# Side-chain replacements in a minibinder against GrpE

The target is Protein GrpE from Actinomycetes.

Target sequence: MTEHADGPETDKAAWAGGDAEDVAEAQRVEEQAGGVEGDTDGGHGPVINDGTAADDGGEEPIETSTEADPHAELQAQLDERTADLQRVSAEFANYRRRMDRERTAGIEAARAGVLTELLAVVDDLDRARAHGDLEEGPLRAFADKMTALLASQGVEAFGEEGDPFDPNVHEAVQDESDGGEPVLGTVLRKGYRMGERTLRTAMVIVR

Starting binder sequence: SAERIEMLLRMMQGIAELARQKIEYIAGLIEEEDGGDDREVLEFLLRGRIILYEAAMEAVRELRRKRAQ

Computed backbone of the complex, before any changes:
Amino acid sequence: MTEHADGPETDKAAWAGGDAEDVAEAQRVEEQAGGVEGDTDGGHGPVINDGTAADDGGEEPIETSTEADPHAELQAQLDERTADLQRVSAEFANYRRRMDRERTAGIEAARAGVLTELLAVVDDLDRARAHGDLEEGPLRAFADKMTALLASQGVEAFGEEGDPFDPNVHEAVQDESDGGEPVLGTVLRKGYRMGERTLRTAMVIVR
Amino acid sequence: SAERIEMLLRMMQGIAELARQKIEYIAGLIEEEDGGDDREVLEFLLRGRIILYEAAMEAVRELRRKRAQ
Repeated sequence: MTEHADGPETDKAAWAGGDAEDVAEAQRVEEQAGGVEGDTDGGHGPVINDGTAADDGGEEPIETSTEADPHAELQAQLDERTADLQRVSAEFANYRRRMDRERTAGIEAARAGVLTELLAVVDDLDRARAHGDLEEGPLRAFADKMTALLASQGVEAFGEEGDPFDPNVHEAVQDESDGGEPVLGTVLRKGYRMGERTLRTAMVIVR
Repeated sequence: SAERIEMLLRMMQGIAELARQKIEYIAGLIEEEDGGDDREVLEFLLRGRIILYEAAMEAVRELRRKRAQ
């Protein structure tokens, strides 16, 4: 269990795409993101809300009217401190759980972004393979390692000729269907998915 | 052919440079991570890019040898 991270000092480097300015941009953007807006409204909402403006739960005075029993007075102070610790602990646990959820979502987006960038390389390898350039040697070895890496991370290709056309995951460049059930004809670019997340649609001619 | 070898060489050199840049980028993220499962995911991604970088450079070296022939 880890991260639902989009917390106060979140690392939003999930933008790892684009050009040569990526590193500088990531550094600037993360500072600007600021903290989570942790306040909630709701009257008797989370104690976090009260922890901001409405927290009047300070220390309660010891009730020592006349012949105060020192034992009872000490016990009351101990009880109050214990309750304070429990309240703060609960507030921190809630904050941490929210930060963990946000962090995990950010990490998964970064993972998908990093893997998506490899797809252009895969396209280059597919073209080289079509020319017969991947038959042996270190170039073939590289292609095999790329395939194994993507598979080990759950990335699967889709979009083969004959598949039923599905506009949610296929992008039709040209529609040559003739009123029948549309299927994929020429596949110009394979699609890729990671689990249920589509990294890239397939680009196809429908027929 | 010599033209084909040169094209493949430029392709593999570009791939290696992109992998190198991403290695530096991911390593930077790891240095900022406080540990835990987030770091573990980033380290897994880093290892994959290092493997690809080394394999790409091996392909570059082979293509350079073929060009010299």

All structures and binding effects described here are computed, and none has been checked by experiment.

## 1. p.Ile15Leu

Ile15, in the binder's first helix, rests against the target's Val121 and Phe142. What happens when its isomer leucine takes its place?

Result: The variant is predicted to bind more weakly than the starting design, which remains the incumbent. No reliable bound arrangement emerges, so the new contacts are unknown. Both residues are nonpolar, which suggests that side-chain shape matters here.

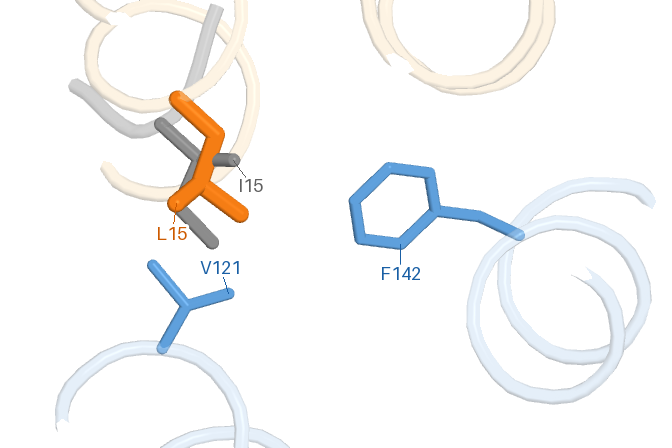
Close-up of p.Ile15Leu, with the old side chain gray, the new one orange, and target residues Val121 and Phe142 blue. In every panel, a dashed line is a polar contact in that particular model; the text counts only contacts that most of the models share.

## 2. p.Leu45Ser

In the binder's second helix, Leu45 lies against target Arg111. How does a small, polar serine compare?

Result: The calculation disfavors it, and the incumbent stays. The model cannot place this variant with confidence. Leucine can cover the hydrocarbon portion of an arginine side chain, and serine is probably too short and polar to do so.

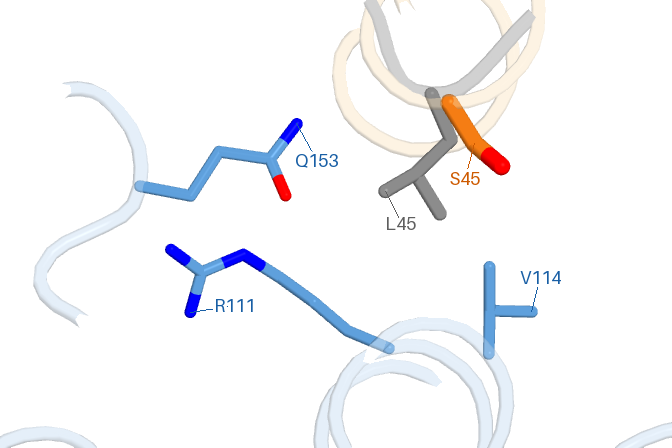
The p.Leu45Ser variant laid onto the incumbent's pose, with target Arg111, Val114 and Gln153.

## 3. p.Tyr25Arg

Binder Tyr25, in the first helix, has no consistent contact with the target. Does exchanging its ring for a positively charged arginine matter?

Result: The modelled interaction gets weaker, so tyrosine is kept. The variant's position on the target is uncertain, and the contacts do not explain the loss.

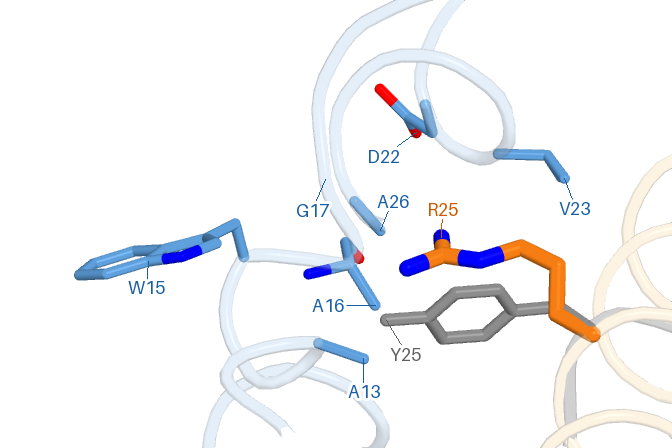
The p.Tyr25Arg variant overlaid on the incumbent's pose, with target residues including Trp15, Asp22 and Val23.

## 4. p.Arg49Lys

Arg49, in the binder's second helix, hydrogen-bonds to the backbone of target Val114 and touches target Leu118. What is the effect of lysine, which has the same charge?

Result: Predicted binding is far weaker, with no dependable model of the complex, and the incumbent stands. One possibility is that lysine's concentrated charge is harder to accommodate beside these nonpolar residues than the diffuse charge of arginine's flat guanidinium group.

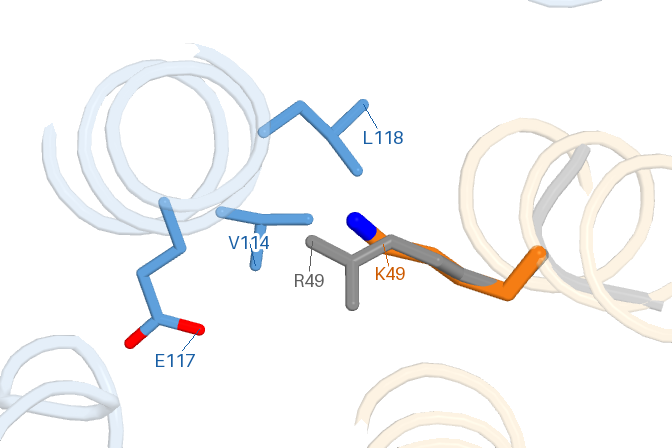
The p.Arg49Lys variant superimposed on the incumbent's pose, with target Val114, Glu117 and Leu118.

## 5. p.Arg4Lys

Near the start of the first helix, binder Arg4 contacts the target's His131 and Asp133, forming a salt bridge with the latter. How does lysine fare here?

Result: It is strongly disfavored by the calculation and is not carried forward. The binder finds no well-defined position. Positive charge alone appears insufficient, perhaps because engaging both target residues takes arginine's reach and broad hydrogen-bonding tip.

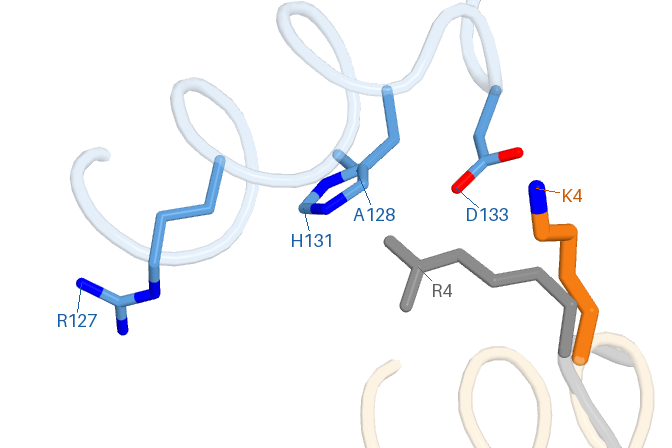
The p.Arg4Lys variant laid onto the incumbent's pose, with target Arg127, Ala128, His131 and Asp133.

## 6. p.Ala55Phe

Ala55, in the binder's second helix, sits against target Phe142 and Lys145. What follows from adding an aromatic ring?

Result: The variant is predicted to bind much more weakly, so alanine stays. No trustworthy contacts can be read from the model. A methyl group already reaches the target here, and a ring probably crowds the two surfaces apart.

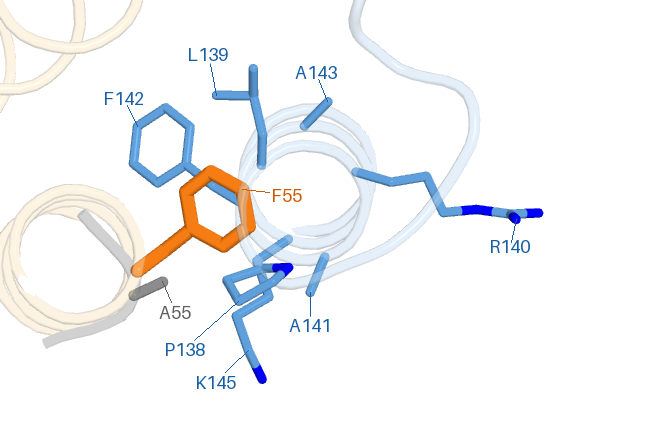
The p.Ala55Phe variant overlaid on the incumbent's pose, with target residues including Pro138, Phe142 and Lys145.

## 7. p.Ala59Met

One helical turn farther along, binder Ala59 meets target Pro138 and Leu139. How does a longer, flexible methionine compare?

Result: The modelled interaction gets far weaker, and the starting design remains the incumbent. How the variant would sit is unresolved. The space beside the target's rigid proline may be too tight even for a side chain that can bend.

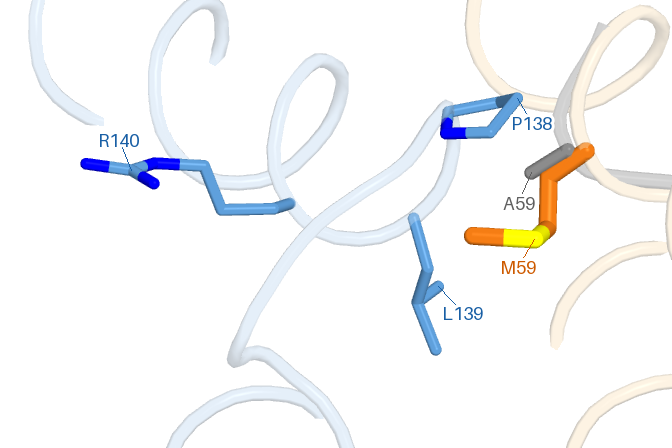
The p.Ala59Met variant superimposed on the incumbent's pose, with target Pro138, Leu139 and Arg140.

## 8. p.Asp38Asn

Asp38, early in the binder's second helix, touches target Arg103 and Ile107 and forms a salt bridge with that arginine. What does asparagine, similar in size but neutral, do?

Result: This variant is predicted to bind far more tightly and becomes the incumbent. Asn38 hydrogen-bonds to target Thr104 and lies against both it and Ile107, while the binder shifts on the target. Binder Leu42 now reaches target Ile107, and binder Leu63 meets target Leu139. Binder Leu8 leaves Leu139, and binder Arg49 loses its backbone hydrogen bond.

Giving up the salt bridge may let the helices settle into a better overall fit. An exposed charge pair competes with water and need not be worth much.

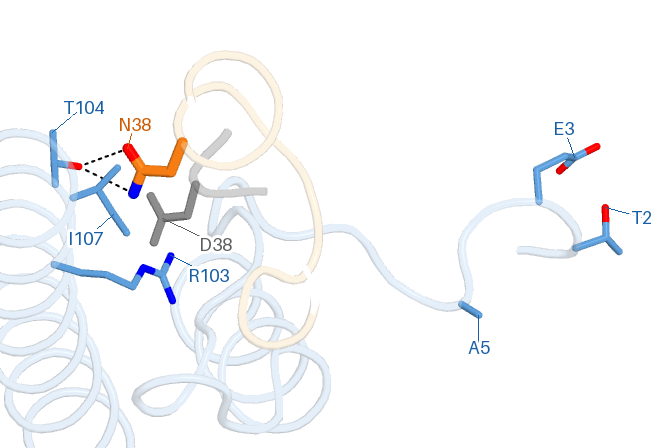
Close-up of p.Asp38Asn, with target residues including Arg103, Thr104 and Ile107.

## 9. p.Leu8Tyr

In the new incumbent, Leu8 of the first helix touches target Asp133. What comes of tyrosine, with its ring and hydroxyl group?

Result: Predicted binding is about the same, and leucine is retained. Tyr8 hydrogen-bonds to Asp133 and also reaches target Ala128 and Leu139. Binder Arg49 regains its backbone bond, but binder Arg4 loses a hydrogen bond to target His131. At target Pro138, binder Leu63 gains contact as binder Glu58 loses it. These gains and losses may simply cancel.

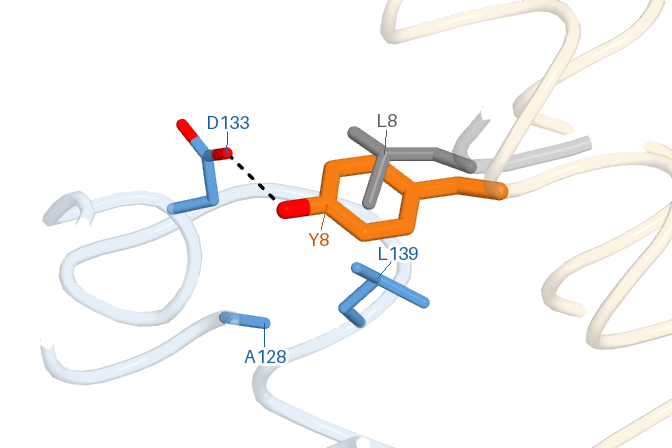
Close-up of p.Leu8Tyr, with target Ala128, Asp133 and Leu139.

## 10. p.Arg4Ala

The incumbent's Arg4 lies against target His131, hydrogen-bonds to it, and pairs with the charge of target Asp133. What if it is trimmed to alanine?

Result: The calculation strongly disfavors the replacement and yields no convincing bound structure. Arg4 stays. A methyl group can supply neither the hydrogen bond nor the salt bridge, which probably help anchor this end of the helix.

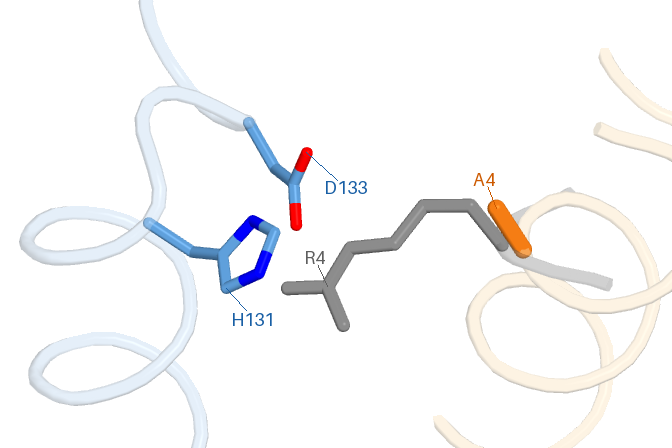
The p.Arg4Ala variant laid onto the incumbent's pose, with target His131 and Asp133.

## 11. p.Ile15Tyr

Binder Ile15 still rests on target Val121 and Phe142. How does this nonpolar patch respond to tyrosine?

Result: The modelled interaction is essentially unchanged in strength, so the incumbent keeps isoleucine. Tyr15 holds the same partners and adds target Leu118. Binder Leu8 replaces binder Leu63 against target Leu139, while binder Leu45 and Leu52 lose target Val114 and Leu149, respectively. The site seems able to take a ring at some cost to packing elsewhere. Since leucine is disfavored here, fit appears to matter more than size.

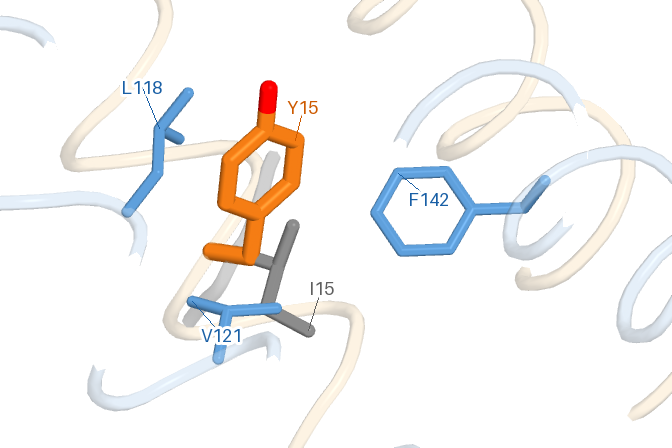
Close-up of p.Ile15Tyr, with the old binder laid onto the new pose beside target Leu118, Val121 and Phe142.

## 12. p.Leu42Phe

Leu42, in the binder's second helix, contacts target Ile107. What is the effect of the bulkier phenylalanine?

Result: The variant is predicted to bind more weakly and is set aside. Phe42 meets target Ala110 instead of Ile107. Binder Arg49 recovers its backbone bond, but the hydrogen bonds from binder Arg4 to target His131 and from binder Asn38 to target Thr104 disappear. The ring may fit poorly in leucine's place, disturbing polar contacts at both ends of the interface.

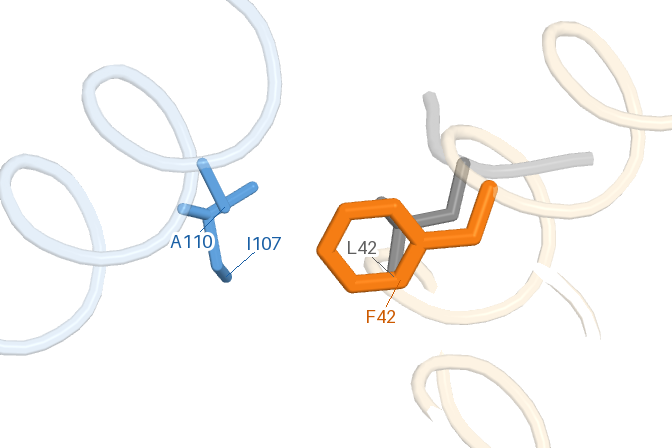
Close-up of p.Leu42Phe, with target Ile107 and Ala110.

## 13. p.Met12Leu

Met12, in the binder's first helix, nestles against target Leu139 and Phe142. How does leucine, also nonpolar but branched, compare?

Result: The modelled interaction gets much weaker, and methionine is kept. Leu12 touches the same residues, but the binder moves. Its Ile26 leaves target Val114, and its Ile51 and Leu52 leave target Lys145. Meanwhile, its Glu32 meets target Lys12, its Leu63 meets target Pro138, and its Arg49 regains the backbone bond. Methionine's slender, flexible chain probably allows a seating that leucine's branch obstructs.

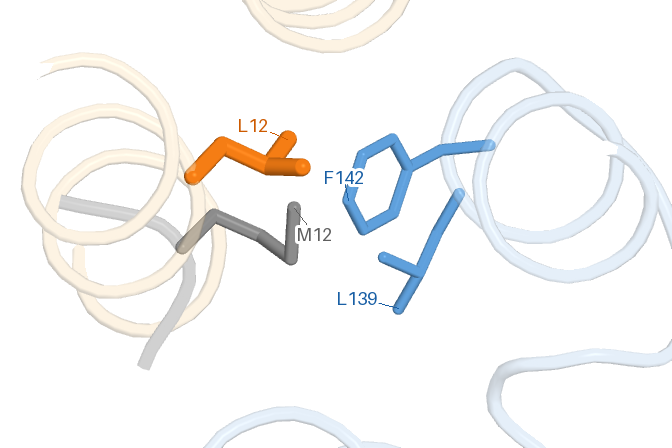
Close-up of p.Met12Leu, with target Leu139 and Phe142.

## 14. p.Arg4Glu

Binder Arg4 engages target His131 through a hydrogen bond and target Asp133 through a salt bridge. What happens when glutamate reverses its charge?

Result: Far weaker binding is predicted, with no settled placement of the binder, and the incumbent holds. Glutamate may repel Asp133. Because lysine and alanine are also strongly disfavored, however, the likelier common cause is loss of arginine's particular geometry.

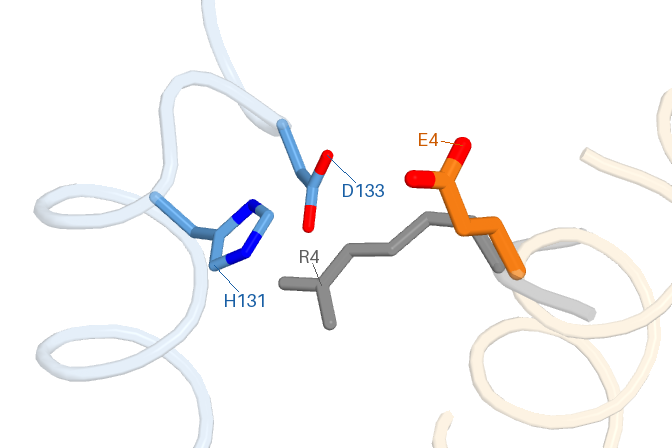
The p.Arg4Glu variant overlaid on the incumbent's pose, with target His131 and Asp133.

## 15. p.Met11Arg

Met11, in the binder's first helix, only grazes target Asp124. What does placing arginine near this acidic residue do?

Result: The variant is heavily disfavored by the calculation, so Met11 remains. The complex is too uncertain to show whether a salt bridge forms, and the marginal original contact does not explain so large an effect.

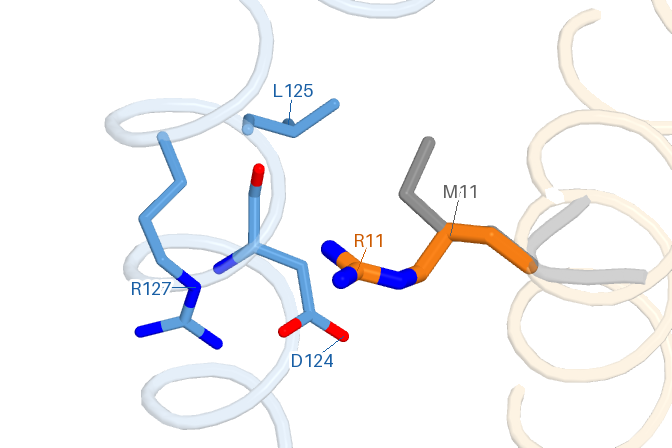
The p.Met11Arg variant superimposed on the incumbent's pose, with target Asp124, Leu125 and Arg127.

## 16. p.Arg49Leu

The incumbent's Arg49 lies against target Leu118, without the backbone hydrogen bond it makes in the starting design. How does an uncharged leucine fare?

Result: The calculation favors this variant, which becomes the incumbent. Leu49 rests on target Val114. In the binder's first helix, Leu18, Lys22 and Tyr25 gain contact with target Leu118, Val114 and Ala110, respectively. Binder Phe44 loses target Gln153, and binder Leu45 loses target Val114 and Leu115.

A compact hydrocarbon side chain probably suits this nonpolar patch and lets the first helix draw closer. That reading also fits the poor result for lysine, although lysine is tested only in the starting design.

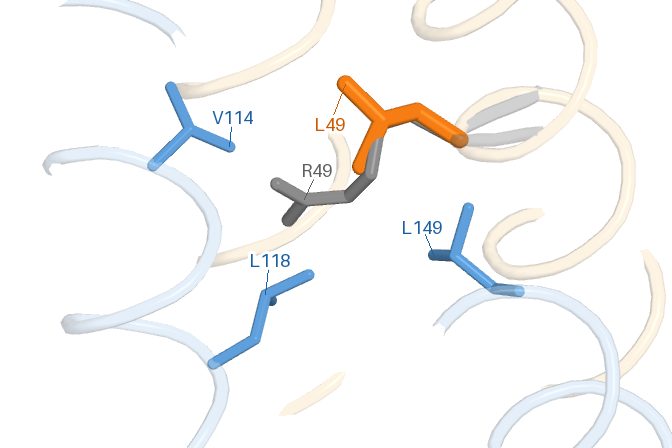
Close-up of p.Arg49Leu, with target Val114, Leu118 and Leu149.

## What the predictions favor

The best design in the series is variant 16, which carries p.Asp38Asn/p.Arg49Leu and is predicted to bind far more tightly than the start, with a confidently modelled interface.

Final binder sequence: SAERIEMLLRMMQGIAELARQKIEYIAGLIEEEDGGDNREVLEFLLRGLIILYEAAMEAVRELRRKRAQ

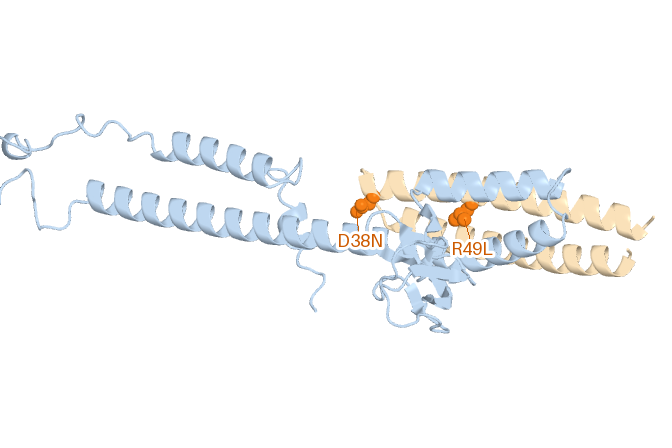
The whole final complex, with the target pale blue, the binder pale orange, and the side chains changed by p.Asp38Asn/p.Arg49Leu as orange spheres.

The predictions favor a largely nonpolar face built from both binder helices. Binder Met12, Ile15, Leu52, Ala55 and Ala56 surround target Phe142, while binder Lys22, Tyr25, Ile26 and Leu49 gather around target Val114. Within this face, the calculation prefers flexible methionine at position 12, isoleucine or tyrosine at 15, leucine at 42, 45 and 49, and small alanine at 55 and 59. Position 8 accepts leucine or tyrosine.

At the ends of the interface, the favored contacts are polar and specific: binder Arg4 against target His131 and Asp133, and neutral binder Asn38 hydrogen-bonded to target Thr104. Between them, binder Lys22 forms a salt bridge with target Glu117, though no variant tests its value.

The predictions argue against replacing the binder's Arg4, adding bulk at 42, 55 or 59, shrinking 45 to serine, or placing positive charge at 11, 25 or 49. They also counsel care with seemingly conservative replacements, since leucine at 12 or 15 and lysine at 4 all weaken the modelled interaction.